# An antibody Fv against a Bacillota helix-turn-helix protein

The binder covers a short stretch of helix and the loops on either side of it in a helix-turn-helix protein from Bacillota. One loop offers an asparagine, a valine and a threonine, the helix presents an arginine and a tryptophan, and the other loop carries a further arginine.

Target: MANEIFMKRMKELRQKKGVSMDELAKVLNVTKSRVNMWENNGSVPRSDVLVKIAEYYNVPTDYLLGNNNSLEAPTDAKLNALQRNLGKLNEEELKKAENVLKAVFADIFNDEDDDDDVF

Starting Fv: VH: QVQLVQSGAEVKKPGASVKVSCKASGYTFTDAHMHWVRQAPGQGLEWMGYILPANGNTKYNEKFKGKATMTSDTSASTAYMELSSLRSDDTAVYYCARETDEDSYALDYWGQGTTVTVSS VL: DIVMTQSPSTLSASVGDRVTITCKASQSVDSFLAWYQQKPGKAPKLLISDASTLQSGVPSRFSGSGSGTEFTLTISSLQPDDFATYFCQQADNYPTTFGQGTKLEIK

This is the structural model for those sequences.
């Protein structure tokens, strides 16, 4: 089945990186025809190839598939995963998690969360 | 119209080498991975590896590293597999097979097979 | 390596029967599963790719289903030409591996 999001993101990433389809095919050890099918027909490769693509472009595999709209680096992906897990906690549990984080990372967390109108 | 025609049967003694050829026609030879699969007498199918003729890159089943060497000649549209230091348990039918250009990675066309018999 | 286990190893059936061959993978292979037919002295022939996609020229009585770890090949009305050995193959990970085969005998 054609994946229009995958097709669009593949084309955008290759154009941004400035490599030809031939160059991409060589790096990934695939044929140019297969790259063309990804970018113009929305064909999605199996997972080991998808991982190679994600590594080459430094994006999450979920971004390629349309499961995540973020182009964030892997560190940002871990932050997002943590945010999703913290969203499962009630208010009391969030207070406990906050206190643990403050205790463990006191040198990093400045206790200057003044309520500025920085919104 | 896709056709893979392999070289003929070989009878070899232990310690010898054999080189099997697989001539492709009916498609652009550089547009597909070419796989090699063996079938020992009365046994199932065992994947040996592939070559991508466009760049000569190979991938081997670890079991056959050092035993098999896969090459290709793009001007002749022909893939080759050489087996070295033959032993009696290398007796098998060896197939070349083309990987489909779809993202299913299935082997859609096969050569007729080359029987290699290794006997002392 | 992903182990592909077929059942049954041998199947006897009559013309017109509905037959089912099962293939189990030792871990998920998503939909990257192919089915091949092999007649004595001949190369395998691709029947089905991507678990359920029928190859051009393959009779519509053949069908495939499944995903993950369990897959089936079904022949809805067995014909004399269907006498053969059938193999599944996972194409999800290297080394790509085949099931041990199911020999279909027709009475």
């Amino acid at each position: 089945m054609a994946n229009e999001i995958f097709m669009k993101r593949m084309k955008e990433l290759r154009q941004k990186k400035g490599v030809s389809m031939d160059e991409l095919a060589k790096v990934l050890n695939v044929t140019k025809s297969r790259v063309n099918m990804w970018e113009n027909n929305g064909s999605v490769p199996r997972s080991d190839v998808l991982v190679k693509i994600a590594e080459y472009y430094n994006v999450p595999t979920d971004y390629l598939l349309g499961n995540n709209n973020s182009l964030e680096a892997p560190t940002d992906a871990k932050l997002n995963a943590l945010q999703r897990n913290l969203g499962k906690l009630n208010e009391e549990e969030l207070k406990k998690a906050e206190n643990v984080l403050k205790a463990v990372f006191a040198d990093i967390f400045n206790d200057e969360d003044d309520d500025d109108d920085v919104f | 119209q896709v056709q893979l025609v392999q070289s003929g049967a070989e009878v070899k003694k232990p310690g010898a080498s054999v080189k099997v050829s697989c001539k492709a026609s009916g498609y652009t030879f550089t547009d597909a991975h070419m796989h090699w699969v063996r079938q020992a007498p009365g046994q199932g199918l065992e994947w040996m590896g592939y070559i991508l003729p466009a760049n000569g890159n190979t991938k081997y089943n670890e079991k056959f590293k050092g035993k098999a060497t896969m090459t290709s000649d793009t001007s002749a549209s022909t893939a080759y597999m050489e087996l070295s230091s033959l032993r009696s348990d290398d007796t098998a039918v060896y197939y070349c097979a083309r990987e489909t250009d779809e993202d299913s990675y299935a082997l859609d066309y096969w050569g007729q097979g080359t029987t290699v018999t290794v006997s002392s | 390596d992903i182990v592909m286990t077929q059942s049954p190893s041998t199947l006897s059936a009559s013309v017109g029967d509905r037959v089912t061959i099962t293939c189990k993978a030792s871990q998920s292979v998503d939909s990257f599963l192919a089915w091949y037919q092999q007649k004595p002295g001949k190369a395998p022939k691709l029947l089905i790719s991507d678990a359920s996609t029928l190859q051009s020229g393959v009779p519509s009585r053949f069908s495939g289903s499944g995903s993950g770890t369990e897959f089936t090949l079904t022949i809805s009305s067995l014909q004399p030409d269907d006498f053969a050995t059938y193999f599944c193959q996972q194409a999800d990970n290297y080394p790509t591996t085949f099931g041990q085969g199911t020999k279909l005998e027709i009475k």

Binder residues carry H: for the heavy chain or L: for the light, and target residues have no prefix. Numbering runs sequentially along each chain, without an antibody scheme. All structures here are predicted, and each effect comes from comparing computed interfaces, not from measurement. Every step starts from the working design, the best so far, and is judged against it.

## CDR-H1 and CDR-H2 along the N29 to T31 loop

The first step changes D to I at position H:31, where the aspartate only grazes T31. This is predicted to be deleterious, and the aspartate stays. No reliable pose emerges, though a branched hydrocarbon may be a poor substitute for a charge at the rim of the interface.

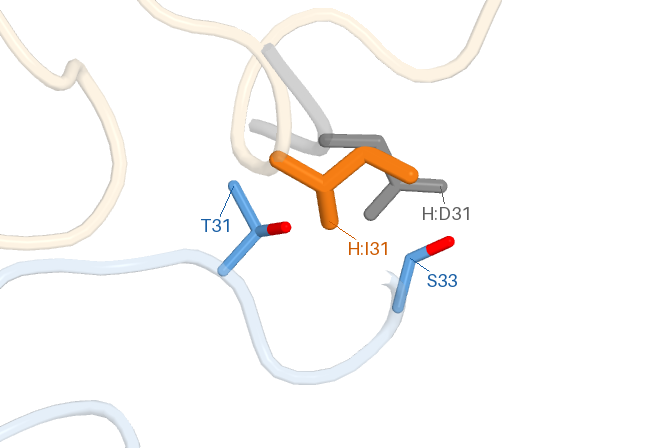
D to I at H:31, overlaid on the earlier pose near T31 and S33, with the old side chain gray, the new one orange and target residues blue. Throughout, dashed lines are the polar contacts of just the one model drawn; the text counts only contacts that most of the models share.

The same aspartate, at the edge of T31, next goes from D to Y. The result is a predicted loss, with the complex left uncertain. Since both aliphatic and aromatic replacements fall short, the aspartate's charge or small size may matter more than its faint contact suggests.

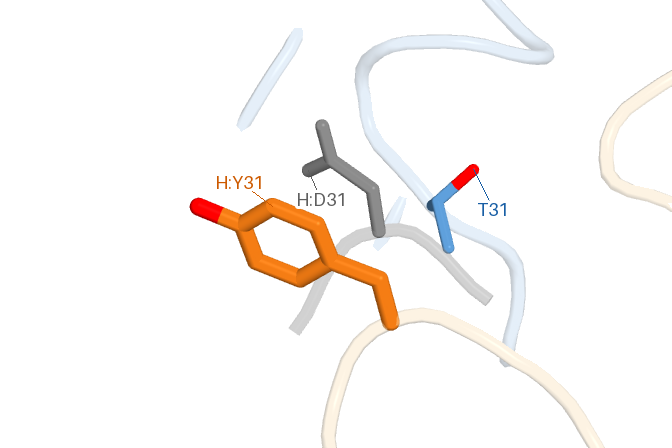
D to Y at H:31, beside T31.

In CDR-H2, N to Q at position H:57 lengthens an amide that rests against N29 and hydrogen bonds to it. The change is predicted to be neutral and is not kept. Glutamine preserves both interactions, presumably because it offers the same amide, while H:H33 and H:Y50 lose their hydrogen bonds to N29 at no evident net cost.

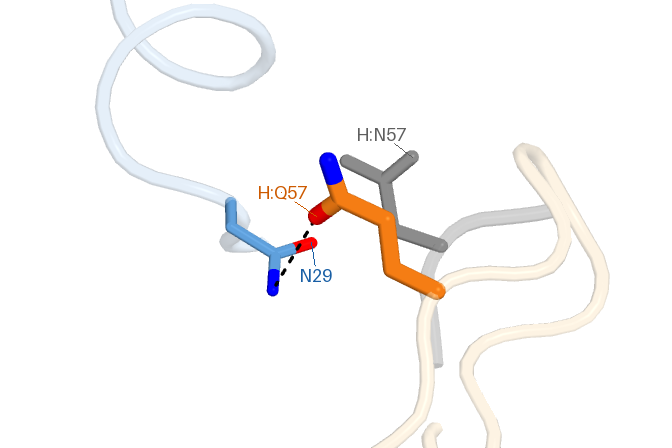
N to Q at H:57, beside N29.

Back in CDR-H1, A to V at position H:32 enlarges a residue that just brushes T31. A predicted loss follows, so alanine remains. The variant cannot be placed with confidence; the added methyl groups might crowd the antibody's own loop.

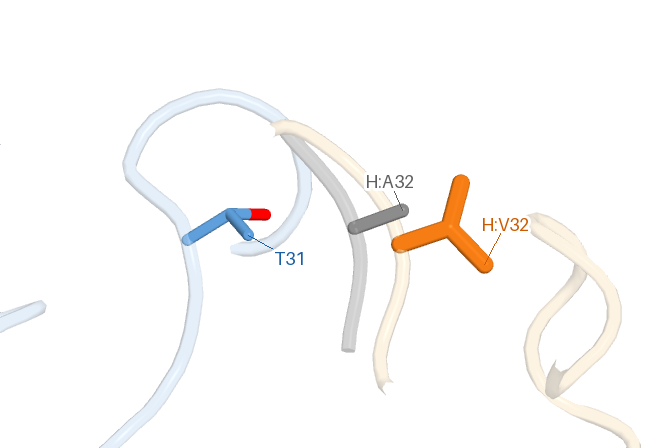
A to V at H:32, beside T31.

## The flanks at R46 and T31

In CDR-L3, A to K at position L:91 alters a residue whose backbone hydrogen bonds to R46. This is predicted to be strongly deleterious and is discarded. There is no dependable structure to inspect, but a long cation near an arginine could bring both repulsion and crowding.

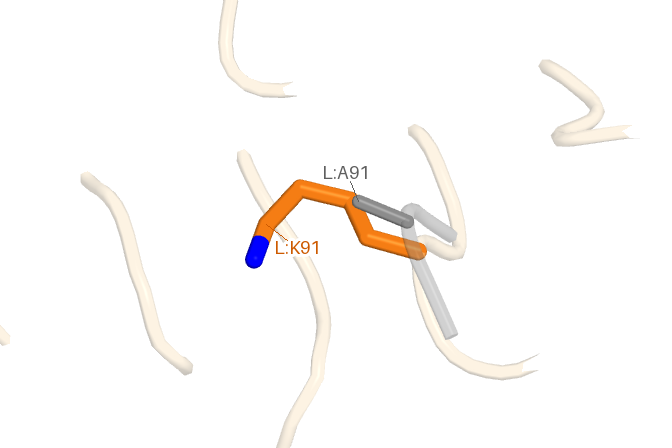
A to K at L:91, overlaid on the earlier pose, with no target residue near enough to draw.

The next step revisits the alanine that brushes T31, with A to T at position H:32. It gives a predicted loss and no trustworthy pose. Threonine resembles valine in shape but is polar, so their shared outcome points to size or branching as the likelier problem.

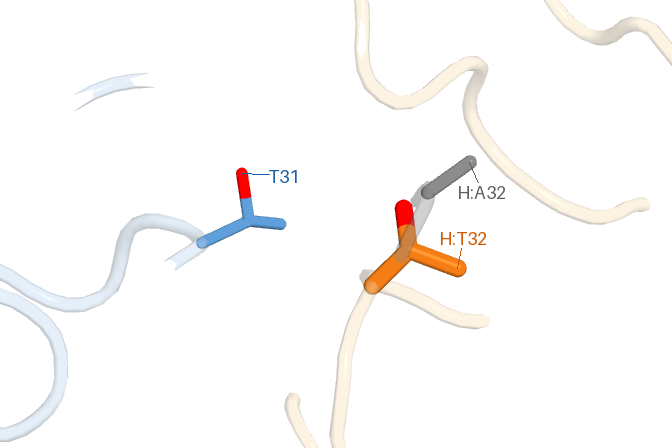
A to T at H:32, beside T31.

Two changes then come together: Y to W at position H:105 and Y to L at position L:94. H:Y105 lies against R34 and R46 and hydrogen bonds to the R46 backbone, while L:Y94 both leans on R46 and hydrogen bonds to it. The pair is predicted to be deleterious, and both tyrosines stay. The new contacts are unresolved. Leucine lacks the hydroxyl and tryptophan needs more room, so either could be responsible.

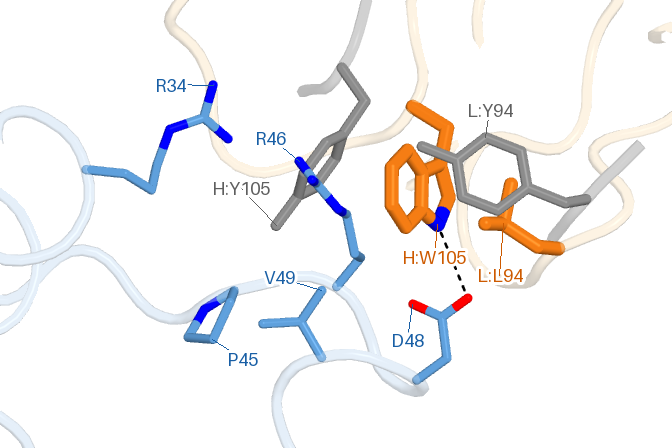
Y to W at H:105 and Y to L at L:94, with R34, P45, R46, D48 and V49.

## CDR-H3 against R34 and W38

D to E at position H:103 extends an acid that forms a salt bridge with R34, hydrogen bonds to W38 and S43, and sits against V44 and P45. This is a predicted gain, and the variant becomes the working design. Glutamate gives up the S43 bond, keeps the other interactions and now also lies along R34. The extra methylene probably lets the carboxylate reach its partners more comfortably while adding contact surface.

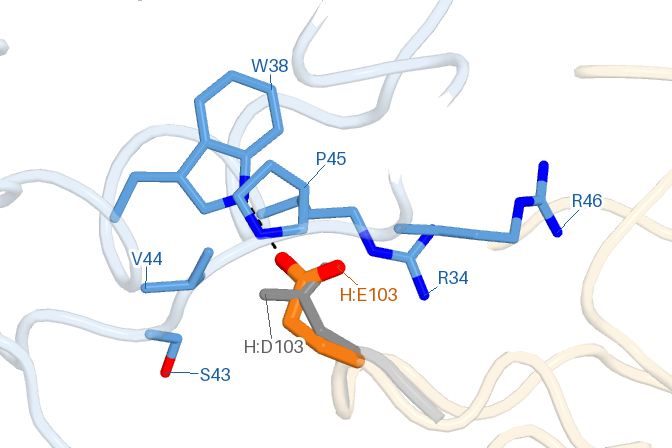
D to E at H:103, among R34, W38, S43, V44, P45 and R46.

E to Y at position H:103 then replaces that glutamate, with its links to R34 and W38, by an aromatic ring. The predicted loss is large, and glutamate is retained. No convincing pose remains, plausibly because tyrosine cannot form the salt bridge and is bulky for this site.

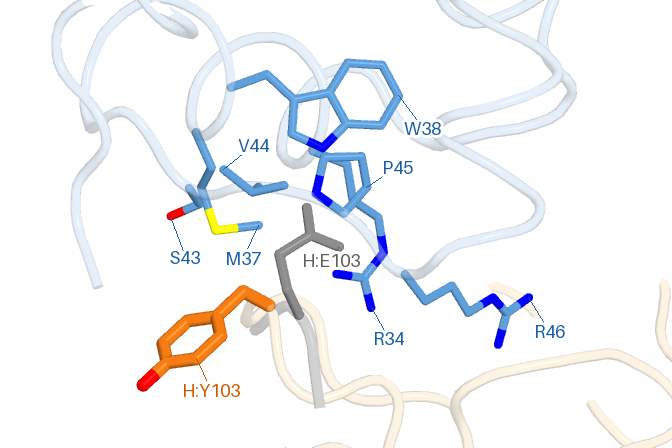
E to Y at H:103, among R34, M37, W38 and S43 to R46.

## The loops bearing N29 and R46

N to T at position H:57 shortens the residue that touches and hydrogen bonds to N29. The prediction is essentially unchanged, so asparagine stays. Threonine makes the same kinds of contact; together with the glutamine result, this suggests that several polar groups can serve here.

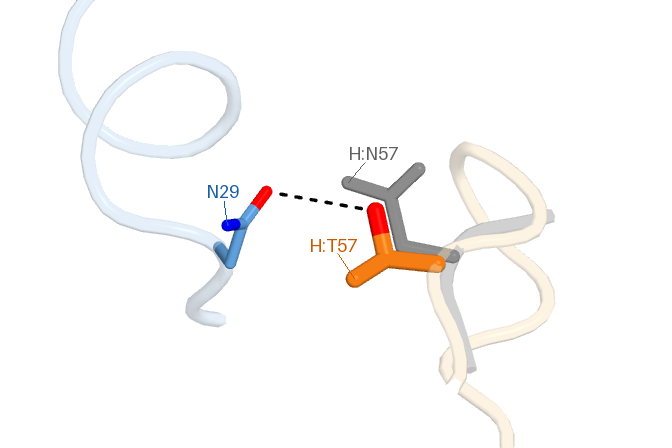
N to T at H:57, beside N29.

The next step combines Y to E at position H:105 with F to W at position L:32. The tyrosine spans R34 and R46, and the CDR-L1 phenylalanine rests on R46. Together the changes are predicted to be strongly deleterious, and neither is kept. The pose is too uncertain to read. An acid might seem suited to arginines, but it removes the flat ring they lie against, and tryptophan may separately crowd R46.

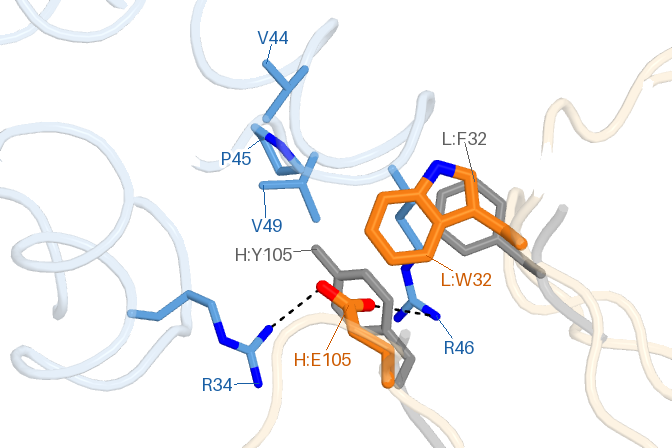
Y to E at H:105 and F to W at L:32, with R34, V44, P45, R46 and V49.

H to N at position H:33 replaces a histidine that hydrogen bonds to the N29 backbone. This is predicted to be neutral, leaving the working design as it is. Asparagine finds no stable contact with the target, and H:E103 trades its close packing against R34 for contact with S43. The histidine's hydrogen bond therefore seems to contribute little.

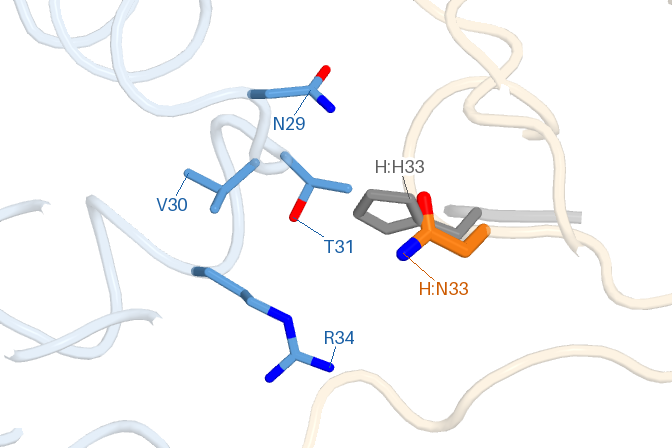
H to N at H:33, with N29, V30, T31 and R34.

In CDR-L3, D to N at position L:92 accompanies Y to L at position L:94. The aspartate only skims R46 and S47, whereas the tyrosine lies on R46 and hydrogen bonds to it. A large predicted loss rules out the pair, and no pose can be trusted. Removing both a nearby negative charge and a hydrogen-bonding ring may leave R46 poorly accommodated. Leucine at L:94 appears in two losing pairs but is never tested alone.

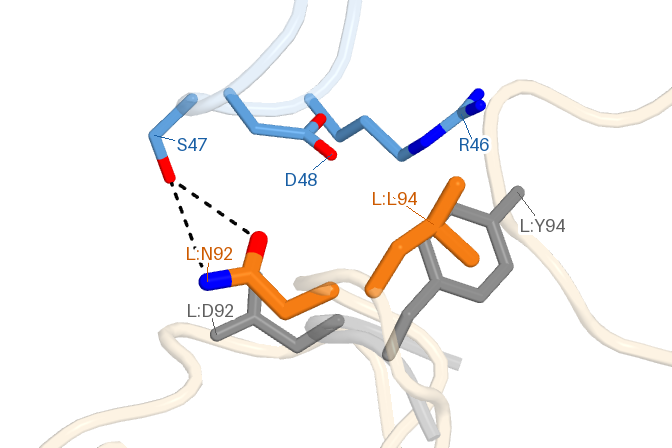
D to N at L:92 and Y to L at L:94, with R46, S47 and D48.

Another step pairs H to F at position H:33 with F to L at position L:32, replacing the histidine bonded to the N29 backbone and the phenylalanine resting on R46. This is predicted to be strongly beneficial, and both changes enter the working design. H:F33 lies against V30 and T31, L:L32 maintains contact with R46, and H:E103 loses its packing against R34 but keeps the salt bridge. Exchanging a dispensable hydrogen bond for nonpolar contact could explain the gain, as could a better fit of leucine beside R46; the two effects cannot be separated.

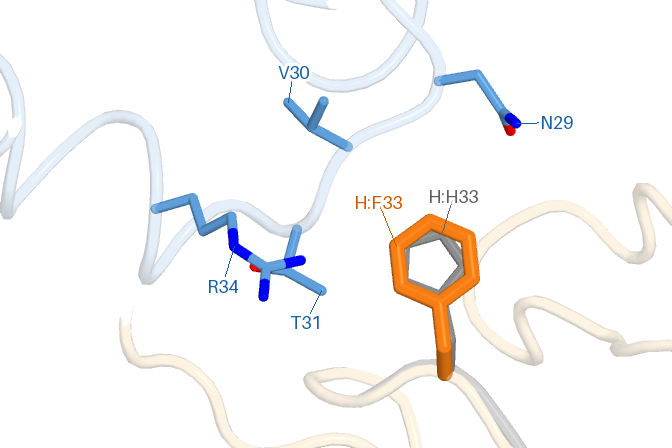
H to F at H:33, with N29, V30, T31 and R34.

## The interface as a whole

The best design carries H:F33, H:E103 and L:L32, for a large predicted gain over the start.

Final Fv: VH: QVQLVQSGAEVKKPGASVKVSCKASGYTFTDAFMHWVRQAPGQGLEWMGYILPANGNTKYNEKFKGKATMTSDTSASTAYMELSSLRSDDTAVYYCARETDEESYALDYWGQGTTVTVSS VL: DIVMTQSPSTLSASVGDRVTITCKASQSVDSLLAWYQQKPGKAPKLLISDASTLQSGVPSRFSGSGSGTEFTLTISSLQPDDFATYFCQQADNYPTTFGQGTKLEIK

Its interface is modelled with moderate confidence. In it, H:D31 touches S33 and hydrogen bonds to its backbone, while H:D101 hydrogen bonds to S33 and rests against M37.

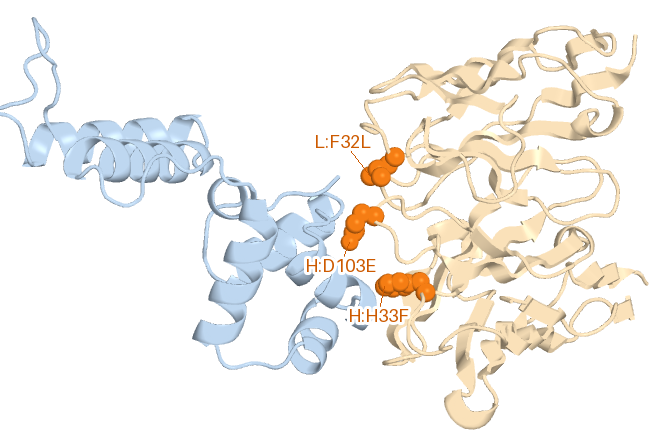
The final complex, with the target pale blue, the binder pale orange and side chains that differ from the start as orange spheres.

The predictions favor a binder organized around R34 and R46. R34 takes acids at H:99 and H:103, with glutamate preferred at the latter, plus backbone hydrogen bonds from H:T100 and H:E102. R46 is held by tyrosines at H:105 and L:94, the backbone of L:A91 and a hydrophobic residue at L:32. Along the N29 to T31 loop, the models favor nonpolar contact from H:L52 and H:F33, the latter tested only alongside L:L32, and polar partners for N29 at H:55 and the tolerant H:57.

The predictions argue against large hydrophobic residues at H:31, branched ones at H:32, lysine at L:91 and tyrosine at H:103. They also suggest keeping the tyrosines around R46, although that evidence comes only from paired changes.